# Designing a nanobody against a Bacteroidota lysozyme inhibitor domain

The surface this nanobody covers combines a short, partly hydrophobic helix, neighbouring strands and loops with scattered charges. It belongs to a C-type lysozyme inhibitor domain-containing protein from Bacteroidota. Every structure and binding outcome here is a model's prediction, with nothing measured in an assay.

Target sequence: MFASVASAQLSPKGADKDKHGCKGSAGYTFSVIKNDCVRIFEEKIQLKEVDNKKSYISNAAVILSEDGKKAEIFLPSSDGSLVLDKLASKKAVVYKKGQYTLTKNKNAYTLKLANKVVFKS

Starting nanobody: EVQLVESGGGLVQPGGSLTLSCAASGFTFPIGLMAWYRQAPGKKRELVAGVFLDGSTKYMDSVKGRFTISRDNAKNSVYLQMNSLRAEDTAVYYCAATGLRNPGPYYWGQGTLVTVSS

Predicted structure:
């Protein structure tokens, strides 16, 4: 049986690194846009889950590319990030991938899944 | 059920010291980040200091050299030693914790008031 596993001994120093070398026990995860390990709680753009009737609050974060054409979102429900592409829009800054839409209005961000707001700054 | 219980707040004079404690219970998974946030009246809640499971830390600039965060993993507890306190440190201090997922849900305590006043 393979129930075992776990080696707590963990590979002492390398065990908690992901495939990009980011050390999760120190809070690091990989950012595609920065091509580097980041700590999400240090990121400038933080979003809060809008329907949080629980004793905890789920957060999400956004990293924008330097040229403004991409937005990388980090969600608590997913391993890794999603990179959204900027839509051609004259009225608002909008990024989209699949059912996710990120809209920026001045300094406020809103993330929708399908048509439902799920996170906002 | 996850609970975080802060203690150690109170009234202290400028230049004084205070130690905040927070005990976490009910976690069925490893606690990755333990942190202290604070919120002064009329201001947004802000990170004061954090300590990760591997012992690495982060401090906001205005408290570096004055505050020290530490954790005791056997007790699932985090401490904030606050020295050289100033009136601007007056706030409700909140303990926060999350698992190893990044990002992930943040669990919050109810807060403990620190007042720095003559």
């Amino acid at each position: 049986m393979f129930a075992s596993v776990a080696s707590a001994q963990l590979s002492p120093k390398g065990a908690d690194k992901d495939k990009h070398g980011c050390k999760g026990s120190a809070g690091y995860t990989f950012s595609v846009i920065k091509n580097d390990c980041v700590r999400i709680f240090e990121e400038k753009i933080q979003l809060k889950e809008v329907d949080n009737k629980k004793s905890y609050i789920s957060n999400a974060a956004v990293i924008l590319s330097e040229d403004g054409k991409k937005a990388e979102i980090f969600l608590p429900s997913s391993d890794g990030s999603l990179v959204l592409d900027k839509l051609a829009s004259k009225k608002a800054v909008v990024y989209k991938k699949g059912q996710y839409t990120l809209t920026k209005n001045k300094n406020a961000y809103t993330l929708k899944l399908a048509n439902k707001v799920v996170f906002k700054s | 059920e996850v609970q975080l219980v802060e203690s150690g707040g109170g009234l202290v004079q400028p230049g004084g010291s205070l130690t905040l404690s927070c005990a976490a219970s009910g976690f069925t998974f490893p606690i990755g980040l333990m942190a202290w946030y604070r919120q002064a009246p009329g201001k947004k809640r802000e990170l004061v200091a954090g300590v990760f499971l591997d012992g690495s830390t982060k401090y906001m600039d205005s408290v570096k050299g004055r505050f020290t965060i530490s954790r005791d993993n056997a007790k699932n507890s985090v401490y904030l030693q606050m020295n050289s306190l100033r009136a601007e440190d007056t706030a409700v201090y909140y303990c926060a914790a999350t698992g190893l997922r990044n990002p992930g849900p943040y669990y919050w305590g109810q807060g403990t008031l620190v007042t720095v006043s003559s």

Numbering runs sequentially along each chain, without an antibody scheme. Initially, the binder's CDR2 loop lies against target K23, S25–G27, R39 and F41, while CDR3 reaches target I40, Y56, I57 and F74–P76. Each variant is made from, and compared with, the best design so far, the incumbent.

1. What does K58→I do to a binder position that rests against target F41 and E42? Predicted binding stays about level, and the starting design remains the incumbent. The isoleucine leans on target R39 instead, suggesting that the lysine's contacts are replaceable at this stage.

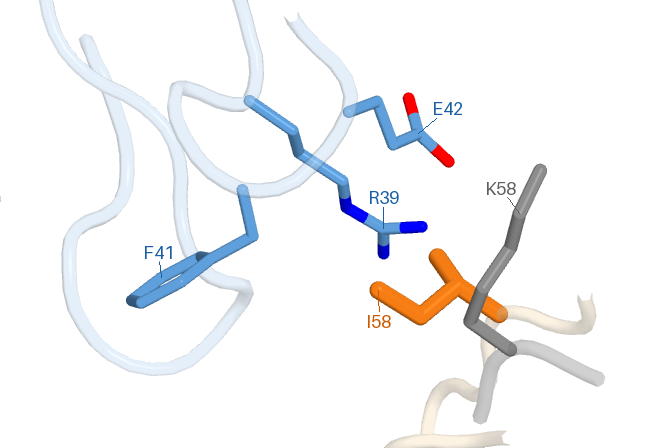
K58→I near target R39, F41 and E42, with the old side chain gray, the new one orange and target residues blue. Throughout, dashed lines are the polar contacts of just the one model drawn; the text follows the consensus of the predictions, so the two can differ.

2. How do G104→L and Y106→W fare, where the glycine grazes target N59 and P76 and the tyrosine makes a backbone hydrogen bond with target I57? This variant is a far better predicted binder and becomes the incumbent. In a shifted pose, L104 meets target I40, N59 and F74–P76 and pairs backbones with N59, while W106 keeps the I57 bond and reaches target F41. Extra hydrophobic burial probably helps, though neither replacement can be credited alone.

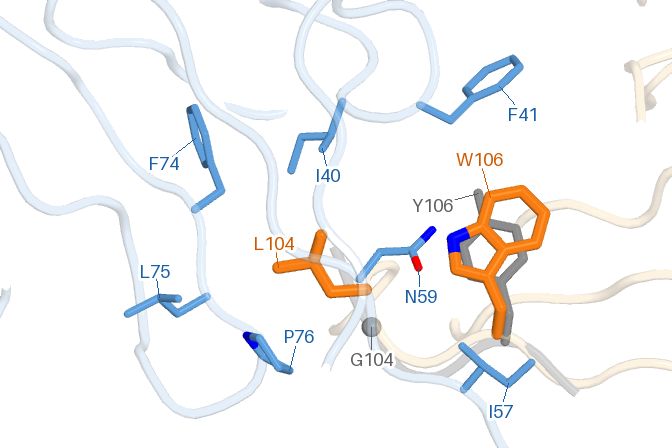
G104→L and Y106→W among target I40, F41, I57, N59 and F74.

3. What follows from P105→V, at a proline lying against target Y56 and P76? The result is a better predicted binder, so the valine is carried forward. It retains only the Y56 contact, and the contacts do not explain the gain.

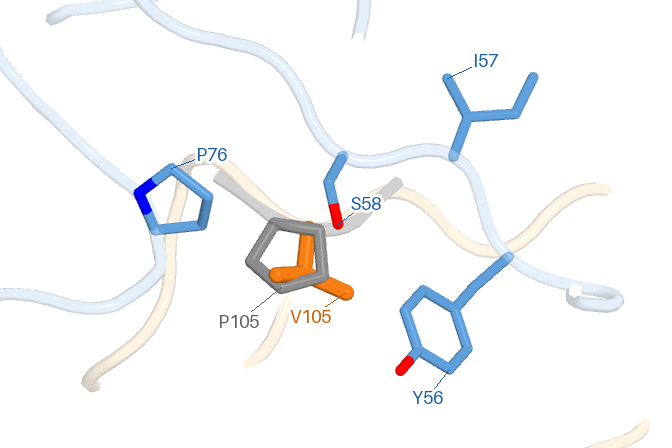
P105→V beside target Y56, I57, S58 and P76.

4. Binder L33 now has no steady partner, and N102 only brushes target P76, so what do L33→F and N102→R change? Together they give a better predicted binder, the new incumbent. F33 settles against target F41, and R102 forms a salt bridge with target D79. Aromatic packing, charge pairing or both could be responsible.

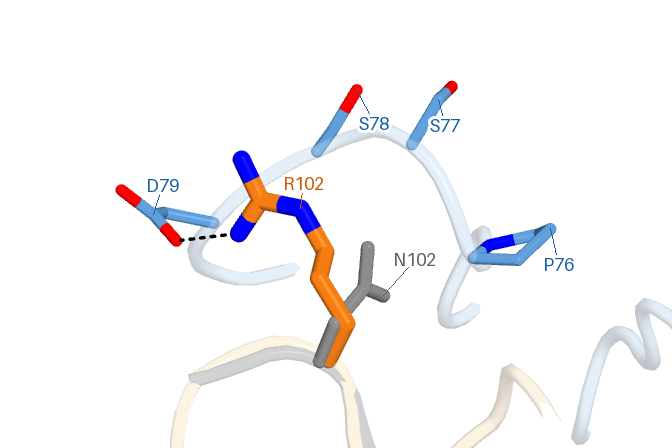
N102→R beside target P76, S77, S78 and D79.

5. What about F52→D with D54→N? The phenylalanine covers target A26, G27, R39 and F41, while the aspartate forms a salt bridge with target K23 and a backbone bond with S25. The variant is a far poorer predicted binder. The pose shifts, D52 keeps only A26, and N54 makes glancing contact. Losing both the ring's packing and the charge pair likely loosens CDR2.

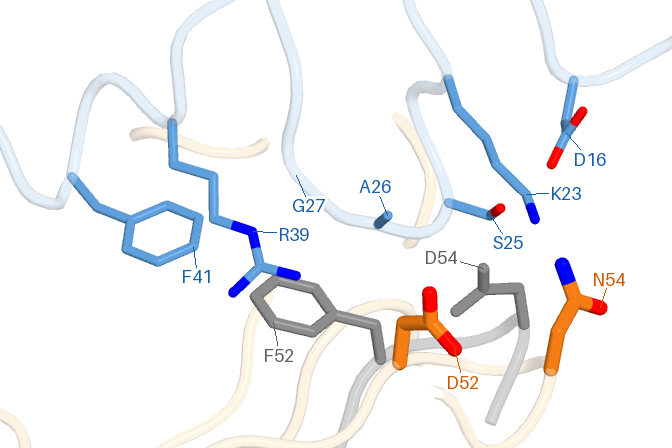
F52→D and D54→N near target K23, S25, A26, R39 and F41.

6. What happens when F52→D comes instead with R102→Y, replacing the arginine paired with target D79? Predicted binding is far poorer than the incumbent's. The model cannot place this variant reliably, so no contacts explain the result, although the recurring loss of F52 is a suspect.

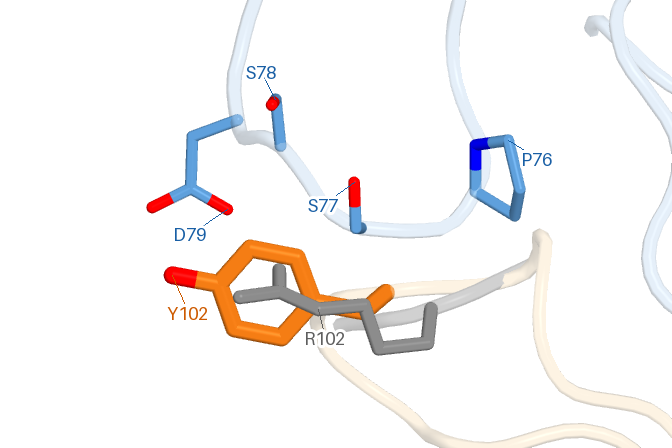
R102→Y near target P76–D79, with the variant laid onto the earlier design's pose.

7. Does L53→V matter, where the leucine touches target S25 and bonds with its backbone? The variant is a comparable predicted binder, and the incumbent stays. Valine keeps both interactions, plausibly because a bond between backbones asks little of the side chain.

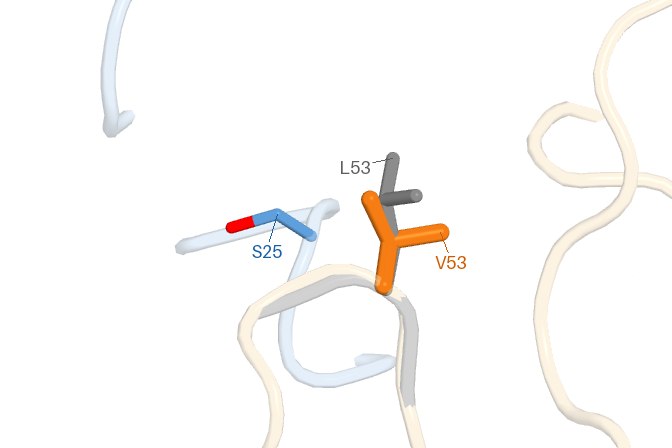
L53→V next to target S25.

8. Binder F52 and W106 both lean on target F41, so how do F52→H and W106→V compare? They make a much poorer predicted binder. H52 still touches F41 and hydrogen-bonds to target A26 and R39, while V106 keeps only the backbone bond with target I57. The new polar bonds apparently cannot make up for reduced hydrophobic cover.

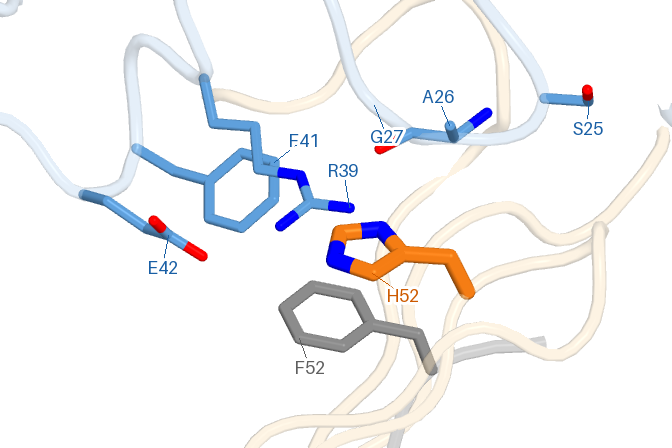
F52→H among target A26, G27, R39 and F41.

9. What comes of D54→T and P103→Y, where the aspartate pairs with target K23 and the proline sits on target I40 and F41? A far poorer predicted binder results. T54 merely skims target S25, and binder L53 loses its backbone bond there. Y103 hydrogen-bonds to target G27 and keeps F41 but leaves I40. Either the lost charge or the added bulk may unsettle the fit.

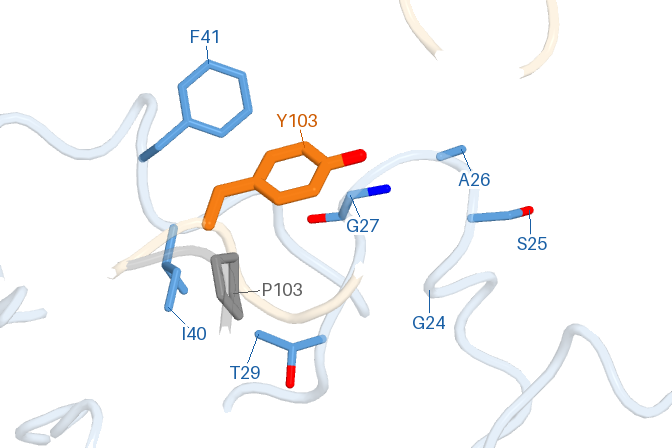
P103→Y near target G27, T29, I40 and F41.

10. How do R102→V and L104→N play out, given the arginine's bridge to target D79 and the leucine's broad contact around target I40, N59 and F74? Predicted binding is about unchanged, leaving the incumbent in place. V102 loses the bridge. N104 keeps target I40, F41 and the N59 backbone bond, and adds a hydrogen bond to target Q46, which may offset the lost interactions.

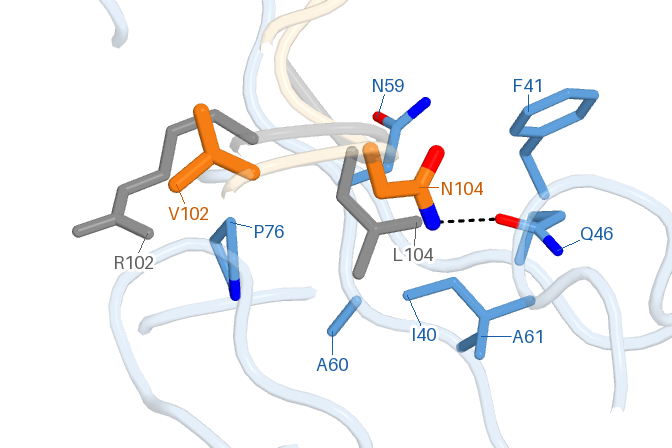
L104→N and R102→V with target I40, F41, Q46, N59 and P76.

11. What is the effect of P103→L and Y107→A, where the proline meets the target's helix and the tyrosine rests on target Y56? The pair yields a far poorer predicted binder. The nanobody adopts a different pose, with L103 just grazing Y56 and A107 lacking a steady partner. The proline's rigidity, the tyrosine's packing or both may help position CDR3.

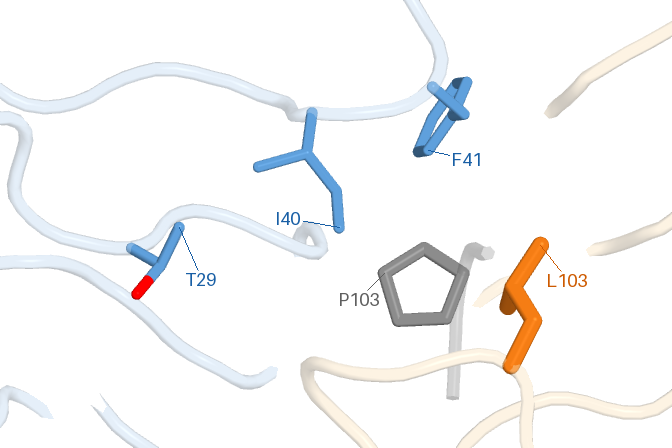
P103→L with target T29, I40 and F41.

12. Where do D54→S and L104→T lead, replacing the partner of target K23 and the leucine that reaches target F74? This is a much poorer predicted binder. Both positions keep their backbone bonds and add a hydrogen bond, but the K23 bridge disappears and T104 packs only against target I40 and N59. Since variant 10 tolerates a polar residue at 104, the lost charge is a plausible cause, though threonine may also fit badly.

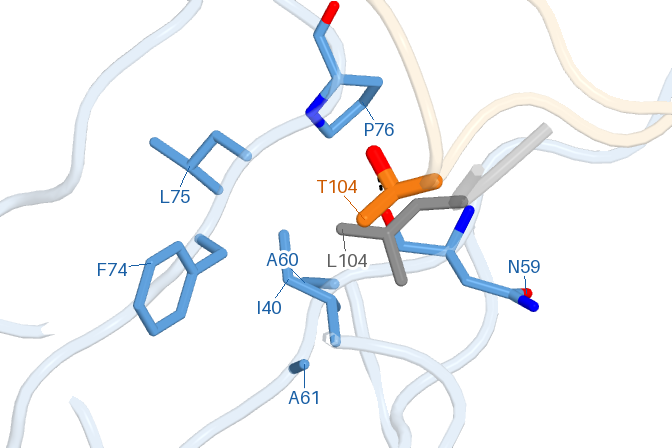
L104→T among target I40, N59, A60, A61 and F74.

13. What if F52→T and D54→F move the aromatic ring from its seat by target R39 and F41 to the position facing target K23? Predicted binding falls steeply. F54 lies against target S25 and A26 without a salt bridge, and T52 scarcely reaches target R39 and E42. The site seems to prefer the ring and the charge where they were.

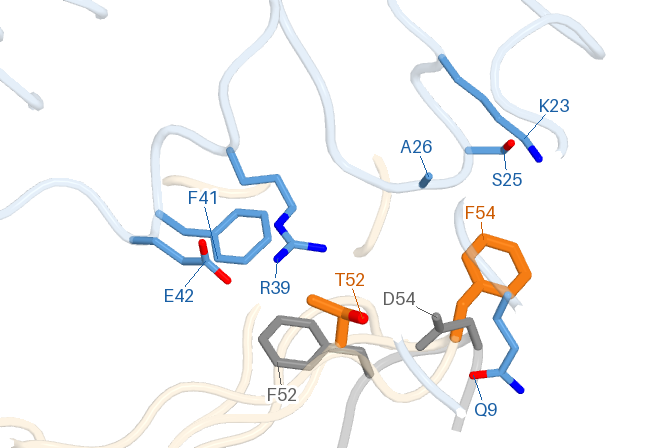
D54→F and F52→T near target K23, S25, A26, R39 and F41.

14. On its own, what does P103→T do at the contact with target I40 and F41? It makes a poorer predicted binder. Threonine hydrogen-bonds to the F41 backbone but gives up I40, and binder R102 loses its bridge to target D79. Proline may hold the loop in a shape that serves its neighbours.

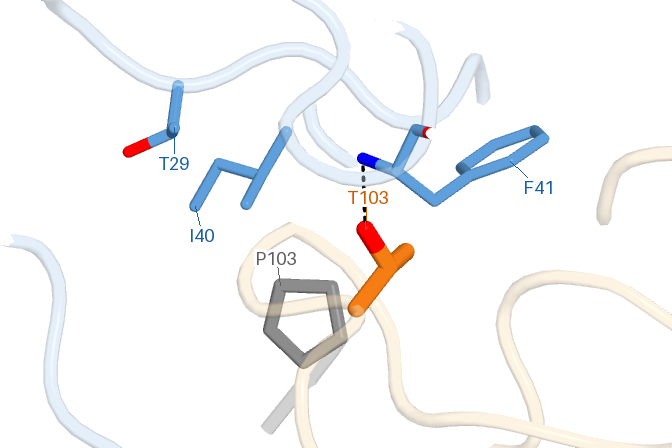
P103→T beside target T29, I40 and F41.

15. How does L53→H affect the position that adjoins target S25? The variant is about as good a predicted binder as the incumbent, which stays. Histidine preserves the contact and the backbone bond, as valine does, again suggesting a tolerant position.

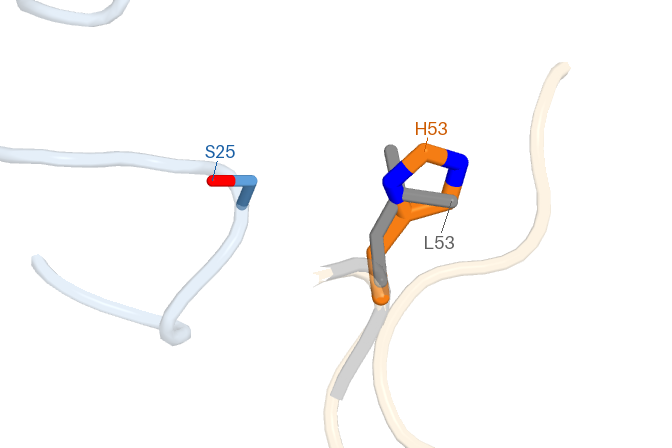
L53→H next to target S25.

16. Binder L100 lightly brushes target G24 and S25, so what does L100→S bring? The answer is a poorer predicted binder. Serine has no steady partner, and binder L104 and V105 lose touch with target A60 and P76, respectively. The leucine may support the shape of CDR3, since its direct contacts explain little.

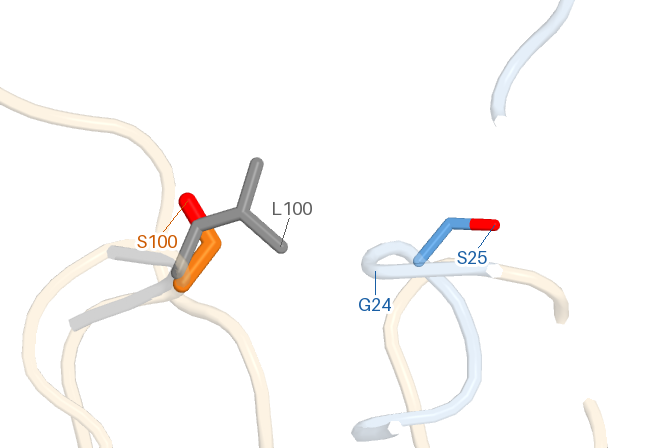
L100→S near target G24 and S25.

17. What does W106→M do, where the tryptophan lies on target F41 and pairs backbones with target I57? Methionine gives a poorer predicted binder. The backbone bond survives but the F41 contact goes. Tyrosine and valine also lack that contact here, so the reach of the larger ring probably matters.

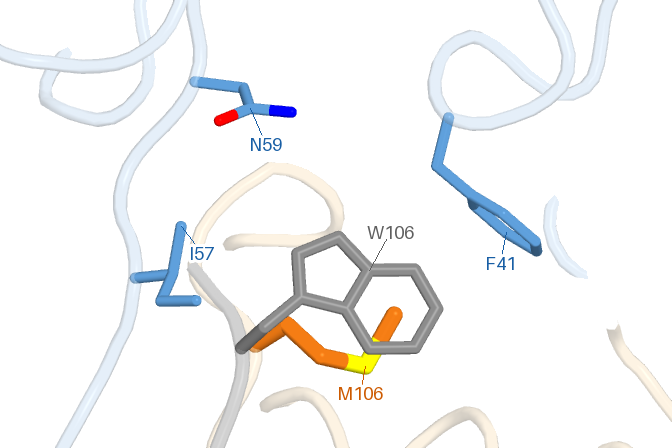
W106→M with target F41, I57 and N59.

The overall best is variant 4, which carries L33→F, N102→R, G104→L, P105→V and Y106→W. It is a far better predicted binder than the start, with a confidently modelled interface.

Final nanobody: EVQLVESGGGLVQPGGSLTLSCAASGFTFPIGFMAWYRQAPGKKRELVAGVFLDGSTKYMDSVKGRFTISRDNAKNSVYLQMNSLRAEDTAVYYCAATGLRRPLVWYWGQGTLVTVSS

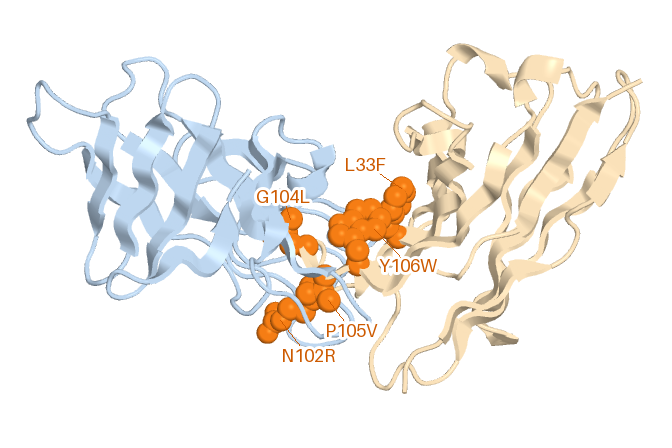
The final complex, with the target pale blue, the binder pale orange and side chains that differ from the start as orange spheres.

The predictions favor a binder that surrounds target I40 and F41 with hydrophobic side chains, here F33, F52, P103, L104 and W106. Single replacements support proline at 103, valine at 105, tryptophan at 106 and, despite its slight contact, leucine at 100. Backbone bonds to target S25, I57 and N59 frame this core. At the edges, binder D54 pairs with target K23, and binder R101 and R102 with target D79.

Binder position 53 accepts varied side chains, and 102 and 104 tolerate valine and asparagine together. The predictions argue against giving up the phenyl ring at 52 or the negative charge at 54, although that evidence comes entirely from paired replacements. They also discourage trading hydrophobic packing around the target's helix for new hydrogen bonds, an exchange that at best breaks even in these variants.